# An antibody Fv against cyanobacterial PsbP

The surface this antibody covers on the cyanobacterial photosystem II oxygen evolving complex protein PsbP spans a helical segment, neighbouring strands and several loops. Acidic side chains lie among hydrophobic patches, with an arginine nearby.

Target sequence: MAESRGVEWYREWYWRSVPALVAGLVALGLTGCNTLGLSRSPESDEEMGNQYVNSGFRGDSLVSRVKPVRVGLPNGWQAAPEGNLHPSADLEAYNPDQDLFLVVLGESRAAVGPGNLEEQASNYLQILKSGFSGGTANQSRTGVNQVDSFPAVQYEVRGEVAQRPVAYLHTTVEMGEEYYQVVVWTPDDLRMANADAMRSIVQEFSAAQQ

Starting Fv: VH: DVQLQESGPSLVKPSQTLSLTCSVTGDSITEGTWSWIRKFPGNRLEYMGYVDYEGSIYYNPSLKSRISITRDTSKNQYYLDLNSVTTEDTATYYCANLQRGYWGQGTLVTVSA VL: DIVLTQSPATLSVTPGNSVSLSCRASQSVDNDLHWYQQKSHESPRLLIKYAAMPMSGIPSRFRGRGRGTRFRLSINSVETEDFGMYFCQQSFSLPYTFGGGTKLEIK

Folding the sequences together gives this model.
């Protein structure tokens, strides 16, 4: 596909530069909602100092400033610098000692179009897989069907991103008129050691109280 | 709690094989990726290769067929053999798990007649 | 092989002042660029992963930034314990490579 000059070229290039260990691709609806993707990686002191623009702390939780969601941060987890894991993330966290990463991406039903939770989870899974080398992955559905009492669909996904083996735990959560991707990943060679931590952090995601 | 320790001779003659052992405690070498790195005089670092959790091997092409990396999971150890050494192989050798930031203390190996 | 070029080779600073160390890659490494500190007679210590993610226990005065081919490590208000060698390392493609280092020394 030929890229156009101007803003569209910049936006597509920016999303393709998402690190190999992140969620792969941004959902199409999110690219329209994140209008400030003009800068490259954080290179200015202001961008470094504004690492939590999309989120902030409330107690031991990371809380989105834009969406009514939070994630608790157990020992070893900390907020990621804003935009370092995914430029459109509503929440970003990582556990540097275990090489574990989390992003949360929210989209309205209006942005994603018609479909139910199952169809939307399948759509998100296809987008994730399109970032893999060769466009193929091993996937299996887990038994998880809710997060914070909201309906959810969860897949374990393994494949290569930029020729690096990666394991994802991808959870789509239906929360009112919003869908949330709760994406946890780690290098595949740490998958077994990190399995419990990956499952646990997903269940730290919840609606934020008003 | 995780420790990596290199062991082996500190002096090797040219044309011989340099053999080192990395002993790992506090973590299992059946998880993650376990590397050898060396630091030459003058502070140049070179990535030599790895053995991963499945026993798969990578060697830096610059070392070609001179390098061999193996492991023994029952001892929780992995090994470096570097054949046909010259004085240019004099370096401090480290074992490491780069993902976790684990490094051994390093062992200086001098290649000299 | 991806070449990482660090500058300056030596950086002299009075404790309390701030510094910025540079690492340039010969091609894009995205954010797969990591920073190490190595003091005399010690092993390398991983400071920052993925350009900007500090390891646990790393003082907040250490901050990383960059993506693609240009990276910086900033040390705000240098302390006497910070003197030593600093290396960048890429994990974007094999073989992994290291920069030549920047020596941070007391002025």
């Amino acid at each position: 596909m030929a890229e156009s000059r101007g803003v569209e070229w910049y936006r597509e290039w920016y999303w393709r530069s998402v690190p190999a260990l992140v969620a792969g691709l941004v959902a199409l609806g999110l690219t329209g909602c994140n209008t400030l993707g003009l800068s490259r990686s954080p290179e200015s002191d202001e961008e470094m100092g504004n690492q939590y623009v999309n989120s902030g702390f409330r107690g031991d939780s990371l809380v989105s400033r834009v969406k009514p969601v939070r994630v608790g941060l157990p020992n070893g987890w900390q907020a990621a610098p804003e935009g370092n894991l995914h430029p459109s993330a509503d929440l970003e966290a990582y556990n540097p000692d275990q090489d574990l990463f989390l992003v949360v991406l929210g989209e309205s039903r209006a942005a994603v179009g018609p479909g139910n939770l199952e169809e939307q989870a399948s759509n998100y899974l296809q987008i994730l897989k399109s970032g893999f080398s060769g466009g193929t992955a091993n996937q299996s559905r887990t038994g998880v069907n809710q997060v914070d009492s909201f309906p959810a669909v969860q897949y374990e996904v393994r494949g290569e991103v930029a020729q690096r083996p990666v394991a994802y735990l991808h959870t789509t959560v239906e929360m009112g008129e919003e869908y949330y991707q709760v994406v946890v990943w780690t290098p595949d060679d740490l998958r077994m050691a990190n399995a419990d931590a990956m499952r646990s952090i997903v269940q730290e995601f919840s609606a934020a109280q008003q | 709690d995780v420790q990596l320790q290199e062991s082996g001779p500190s002096l090797v003659k040219p044309s011989q094989t340099l053999s080192l052992t990395c002993s790992v405690t506090g973590d299992s070498i059946t998880e993650g990726t376990w590397s050898w790195i060396r630091k030459f005089p003058g502070n140049r670092l070179e990535y030599m290769g790895y053995v991963d959790y499945e026993g798969s091997i990578y060697y830096n092409p610059s070392l070609k067929s001179r390098i061999s990396i193996t492991r023994d999971t029952s001892k929780n150890q992995y090994y470096l053999d570097l054949n046909s050494v010259t004085t240019e192989d004099t370096a401090t050798y480290y074992c490491a798990n780069l993902q976790r930031g684990y490094w051994g203390q390093g062992t200086l190996v001098t290649v000299s007649a | 092989d991806i070449v990482l070029t660090q500058s300056p080779a030596t950086l002299s600073v009075t404790p309390g002042n701030s510094v910025s160390l540079s690492c340039r890659a010969s091609q894009s490494v995205d954010n797969d660029l990591h920073w190490y500190q190595q003091k005399s007679h010690e092993s390398p210590r991983l400071l920052i992963k993925y350009a900007a993610m500090p390891m646990s226990g790393i003082p907040s005065r250490f901050r990383g930034r960059g993506r693609g081919t240009r990276f910086r490590l900033s040390i705000n208000s240098v302390e006497t314990e910070d003197f030593g060698m600093y290396f960048c390392q890429q994990s974007f493609s094999l073989p992994y490579t290291f920069g030549g280092g920047t020596k941070l020394e007391i002025k």

Every structure and binding outcome here is computed, and none comes from a measurement. Binder residues are marked HC (heavy chain) or LC (light chain), unmarked residues belong to the target, and numbering is sequential along each chain.

In the starting model, HC Gly32, Thr33 and Gln99 hydrogen-bond to target Asp189. LC Lys49 and Tyr50 engage target Asp99, LC Ser56 meets Asp97, and LC Asp32 pairs with Arg164.

## Round 1: LC D30T

LC D30T, in CDR-L1, is predicted to have a neutral influence on binding. Neither side chain holds a steady contact with the target, so the lost charge has no apparent partner here. The pose shifts and HC Gln99 comes to rest against Leu190, but the starting design remains the running best.

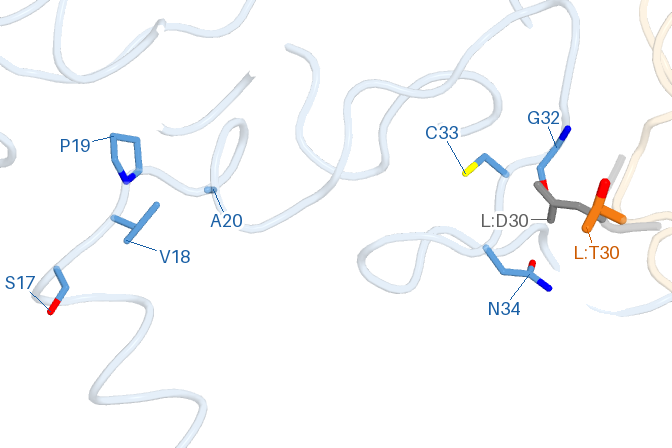
LC D30T near target Ser17 to Ala20 and Gly32 to Asn34, with the old side chain gray, the new one orange and target residues blue. Dashes in these pictures mark polar contacts in a single prediction; some don't hold up in repeat predictions, and the text doesn't count them.

## Round 2: HC Y53H/Q99Y/R100N and LC N31S

Following HC Y53H/Q99Y/R100N and LC N31S, the complex shows greatly impaired predicted binding. In the running best, HC Tyr53 hydrogen-bonds to Asp188 and HC Gln99 to Asp189, while HC Arg100 lies against Gln98 and LC Asn31 grazes Asn84. The variant cannot be placed reliably on the target, so its contacts are unknown and no single swap can be blamed. The set is dropped.

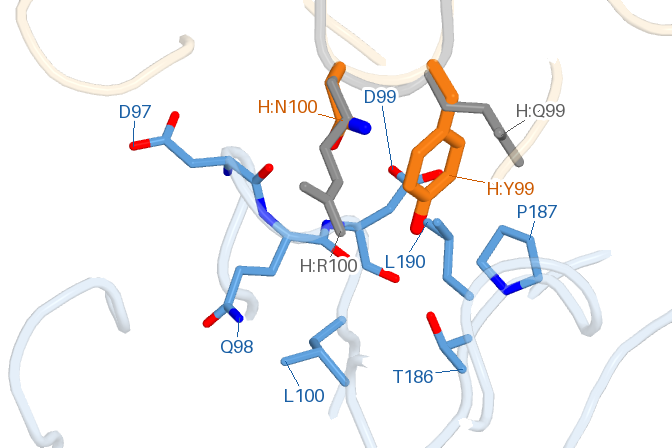
HC Q99Y/R100N laid onto the earlier design's pose, near target Asp97 to Leu100, Pro187 and Leu190.

## Round 3: HC Y53H/Q99R

With HC Y53H/Q99R, predicted binding comes out stronger than for the running best. In CDR-H3, HC Gln99 offered a hydrogen bond to Asp189. In the shifted pose, HC Arg99 forms salt bridges with both Asp189 and target Asp99 and lies along Pro187. In CDR-H2, HC His53 stays against Asp189 but gives up the tyrosine's bond to Asp188.

A long cation between carboxylates is the likely source of the gain, although this pair does not isolate it. Both swaps are carried forward.

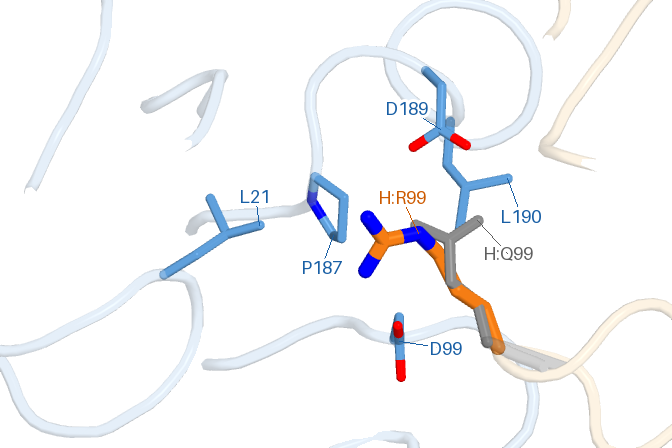
HC Q99R with target Asp99, Pro187, Asp189 and Leu190.

## Round 4: LC S28D

LC S28D is predicted neither to favor nor to disfavor binding. This CDR-L1 position makes no lasting contact as serine or aspartate, so the added charge finds nothing to pair with, although the pose moves. The running best is unchanged.

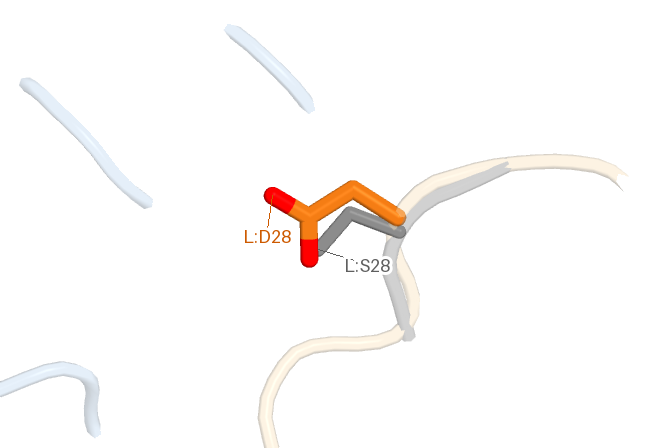
LC S28D, with the old binder laid onto the new pose and no target residue close enough to draw.

## Round 5: HC E31D/R99I

Following HC E31D/R99I, the modelled complex shows severely impaired binding. HC Asp31 rests on Ala193 as the glutamate did. HC Ile99, however, only brushes target Asp99, losing the arginine's salt bridges and its contact with Pro187. The pose shifts, and the backbone hydrogen bond from LC Phe92 to Arg164 disappears.

An uncharged, branched side chain cannot balance the acids, making HC R99I the likelier cause. Neither swap is kept.

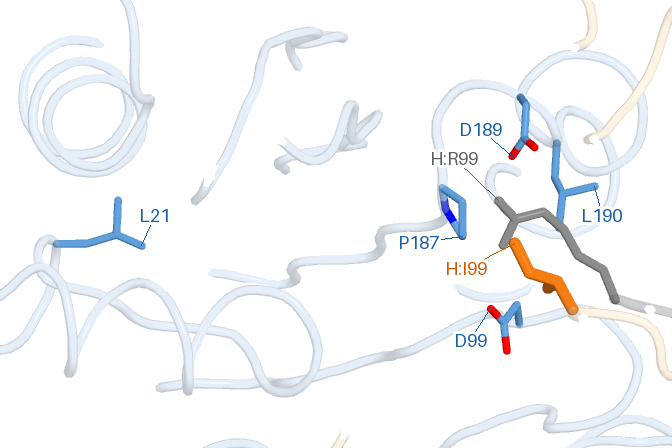
HC R99I with target Asp99, Pro187, Asp189 and Leu190.

## Round 6: HC H53Y/R99T and LC L33V/L94K

With HC H53Y/R99T and LC L33V/L94K, computed binding comes out weaker than for the running best. The pose changes, and HC Tyr53 recovers its hydrogen bond to Asp188. HC Thr99 touches target Asp99 but replaces neither salt bridge. Both LC positions lack steady target contacts before and after.

The restored tyrosine bond apparently cannot make up for the missing arginine, though the LC swaps could act indirectly. The round 3 design stays.

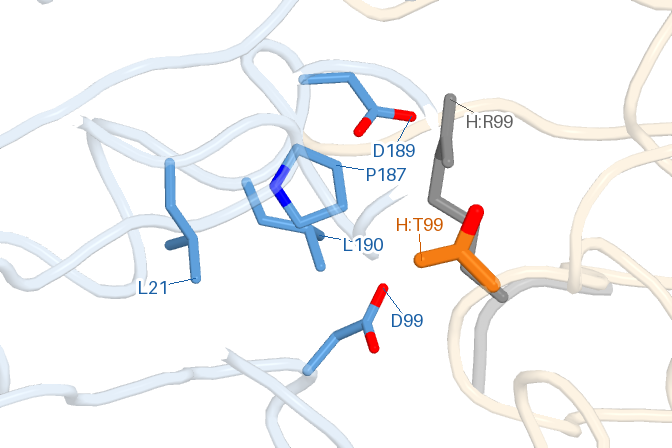
HC R99T with target Asp99, Pro187, Asp189 and Leu190.

## Round 7: HC R100L

HC R100L, within the binding region of CDR-H3, is predicted to favor binding. The arginine lay against Gln98 without forming a salt bridge. The leucine keeps that contact and, with a shift in pose, also nestles against Leu190.

This lone swap plausibly trades an unpaired charge for hydrophobic packing. Adjacent positions can therefore need quite different chemistry, even on an acidic surface. The variant becomes the running best.

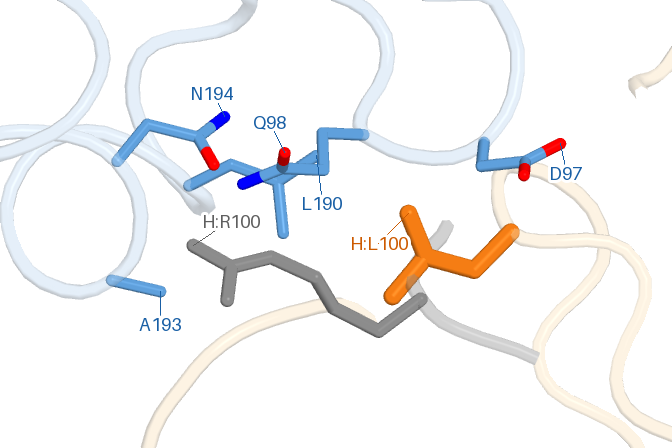
HC R100L with target Asp97, Gln98, Leu190, Ala193 and Asn194.

## Round 8: HC E31D/G32V and LC M55T/S56L

Following HC E31D/G32V and LC M55T/S56L, the complex shows sharply impaired predicted binding. In CDR-H1, HC Glu31 touched Met192 and Ala193 and hydrogen-bonded to the latter's backbone, whereas HC Asp31 retains only Met192. HC Val32 leans on Leu190 as the pose moves, and the backbone bonds from HC positions 32 and 33 to Asp189 are lost.

In CDR-L2, LC Thr55 keeps Pro96 but loses Asp97. LC Leu56 lies against Gly76, Gln78, Pro96 and Asp97, without the serine's hydrogen bonds to Asp97. The new packing seems a poor exchange for polar anchors on both chains, and the set is dropped.

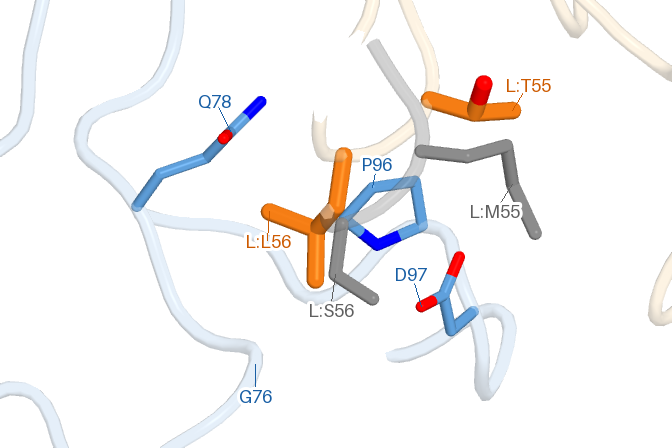
LC M55T/S56L with target Gly76, Gln78, Pro96 and Asp97.

## Round 9: HC E31D and LC N31T

With HC E31D and LC N31T, predicted binding comes out about equal to the running best. In a shifted pose, the shorter HC Asp31 stays against Ala193 but loses Met192 and the hydrogen bond. LC position 31 has no stable contact either way.

Tolerance of HC E31D suggests that its companion swaps caused the declines in rounds 5 and 8. The round 7 design stays.

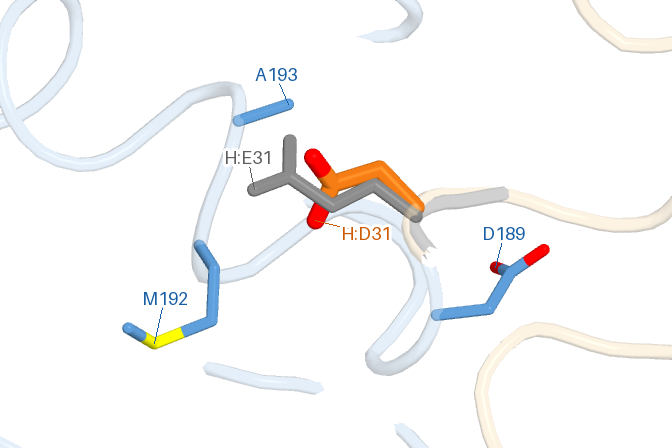
HC E31D near target Asp189, Met192 and Ala193, with the old binder laid onto the new pose.

## Round 10: HC G32F/L100I and LC K49R/M53A

HC G32F/L100I and LC K49R/M53A, all within the binding region, are predicted to strongly disfavor binding. In the running best, HC Gly32 bonds backbone to backbone with Asp189, and HC Leu100 covers Gln98 and Leu190. Framework residue LC Lys49 pairs with target Asp99 and bonds to the Pro96 backbone, while LC Met53 fills a patch formed by Leu85, Tyr94 and Phe101.

No trustworthy pose emerges for the variant. Phenylalanine may crowd the helix and alanine may leave the patch empty, but these are guesses. None of the swaps is kept.

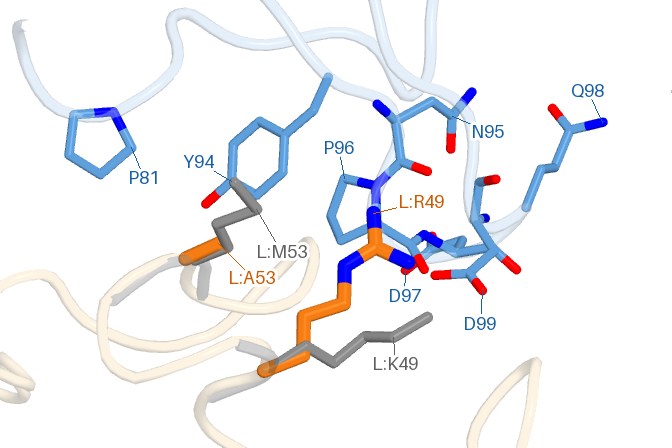
LC K49R/M53A laid onto the earlier design's pose, near target Pro81 and Tyr94 to Asp99.

## Round 11: HC G32A and LC S56P

Following HC G32A and LC S56P, the complex shows heavily impaired predicted binding. Its arrangement is too uncertain to read new contacts. Proline lacks both the hydroxyl and the amide hydrogen that LC Ser56 can offer Asp97, and even a methyl group might disturb the close approach of HC Gly32 to Asp189. Either could be responsible, and the pair is dropped.

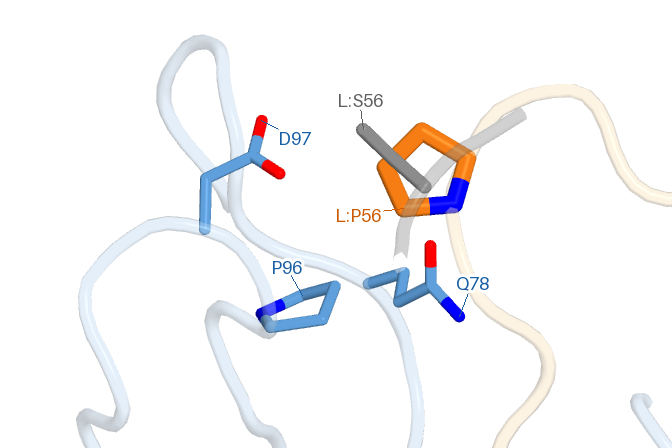
LC S56P with target Gln78, Pro96 and Asp97.

## Round 12: HC L100H and LC P54M

With HC L100H and LC P54M, computed binding comes out much weaker than for the running best. LC Met54 preserves the proline's backbone bond to Gln78. HC His100 bonds to the Asp97 backbone but abandons Gln98 and Leu190. As the pose shifts, HC Arg99 gains packing against target Asp99, while HC Glu31 leaves Met192 and Ala193 and HC Gly32 loses its bond to Asp189.

The heavy chain seems to loosen its hold on the helix, though removing the proline may contribute. Neither swap is kept.

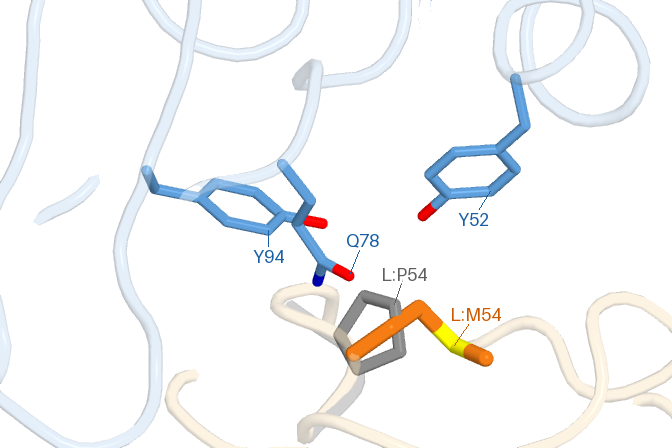
LC P54M near target Tyr52, Gln78 and Tyr94, with the old binder laid onto the new pose.

## Round 13: HC R99L

HC R99L, within the binding region, is predicted to disfavor binding. Leucine touches target Asp99 and Pro187 but loses the salt bridges and the contact with Leu190. In the altered pose, LC Lys49 no longer lies against Pro96, and LC Arg67 reaches Glu12.

This swap isolates the arginine's value and, together with the isoleucine and threonine variants, suggests that packing cannot substitute for its charge. HC Arg99 stays.

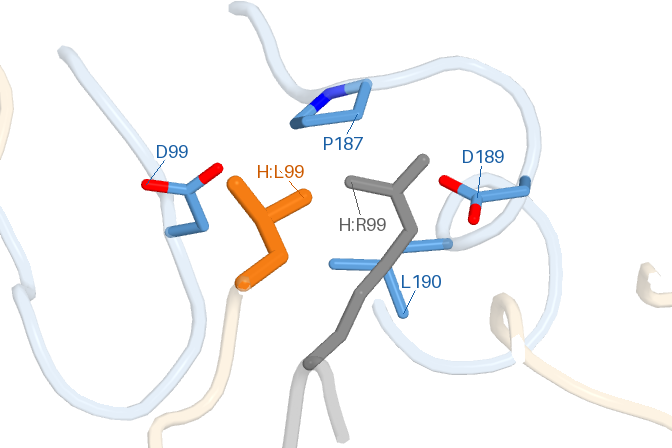
HC R99L with target Asp99, Pro187, Asp189 and Leu190.

## Round 14: HC E31L and LC V29P/N31F/A51S

Following HC E31L and LC V29P/N31F/A51S, the complex shows improved predicted binding. HC Leu31 gives up the glutamate's hydrogen bond but keeps Met192 and Ala193, nonpolar neighbours that suit a leucine. None of the swapped LC positions holds a steady target contact, before or after. The pose adjusts, and LC Met53 takes over packing against Pro96 from LC Lys49.

The contacts do not settle whether the gain comes from the leucine or from reshaped LC loops. All the swaps are carried forward.

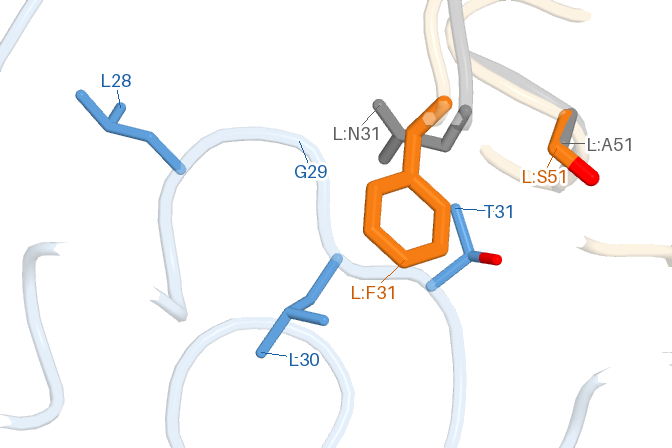
LC N31F/A51S near target Leu28 to Thr31, with the old binder laid onto the new pose.

## Round 15: HC L100R and LC D30P/F31N/F92S

With HC L100R and LC D30P/F31N/F92S, predicted binding comes out weaker than for the running best. The pose shifts, and HC Arg100 keeps Gln98 and bonds to Asn194 but loses Leu190. LC Asp30, unpaired in round 1, forms a salt bridge with Arg164 in the running best, and proline removes it. LC Ser92 makes a backbone bond to Arg164, which the phenylalanine only skimmed, and LC Asn31 grazes Trp9 where there was no steady contact.

Losing the leucine and the salt bridge probably outweighs the new bonds, consistent with round 7. The set is dropped.

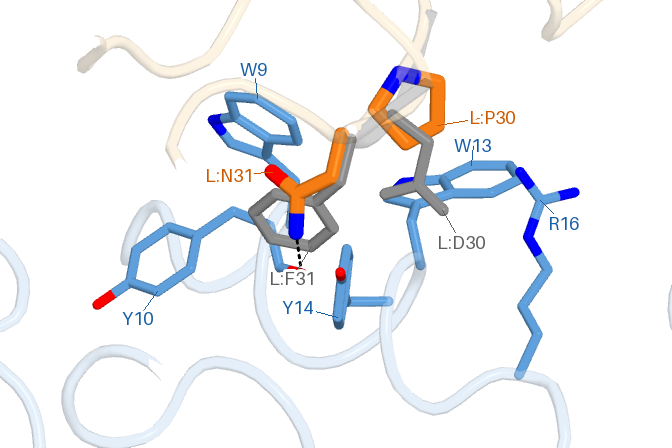
LC D30P/F31N near target Trp9, Tyr10, Trp13, Tyr14 and Arg16, with the old binder laid onto the new pose.

## The final design

The overall best is the round 14 design, carrying HC E31L/Y53H/Q99R/R100L and LC V29P/N31F/A51S. Its interface is modelled with confidence, and it is predicted to bind far better than the start.

Final Fv: VH: DVQLQESGPSLVKPSQTLSLTCSVTGDSITLGTWSWIRKFPGNRLEYMGYVDHEGSIYYNPSLKSRISITRDTSKNQYYLDLNSVTTEDTATYYCANLRLGYWGQGTLVTVSA VL: DIVLTQSPATLSVTPGNSVSLSCRASQSPDFDLHWYQQKSHESPRLLIKYSAMPMSGIPSRFRGRGRGTRFRLSINSVETEDFGMYFCQQSFSLPYTFGGGTKLEIK

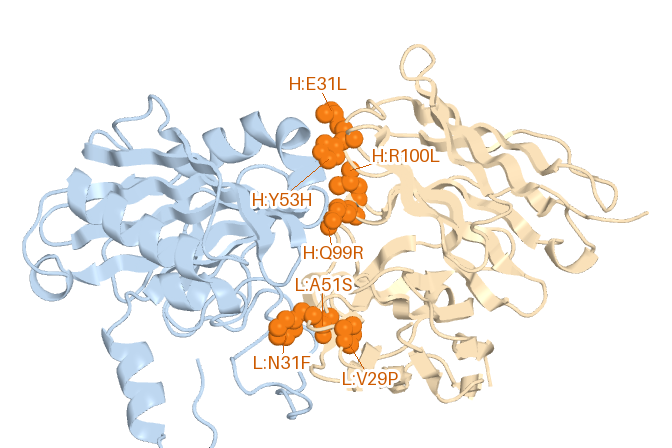
The final complex, with the target pale blue, the binder pale orange and side chains that differ from the start as orange spheres.

## What this target wants from a binder

The predictions favor arginine at HC 99, bridging target Asp99 and Asp189, beside leucine at HC 100, covering Gln98 and Leu190. These are the preferences supported by single swaps. Leucine at HC 31 fits against Met192 and Ala193 and histidine at HC 53 against Asp189, though neither is tested alone.

The models also favor retaining HC Gly32 and Thr33 for hydrogen bonds to Asp189, LC Ser56 for Asp97, and LC Lys49 and Tyr50 for target Asp99. LC Met53 and Met55 supply nonpolar packing around Tyr94, Pro96 and Phe101. LC Asp30 and Asp32 pair with Arg164, and framework LC Arg63 with Glu43.

The predictions argue against uncharged side chains at HC 99 and polar or charged ones at HC 100. Replacing HC Gly32 or LC Ser56 also looks risky, since every such variant fares far worse, although always alongside other swaps.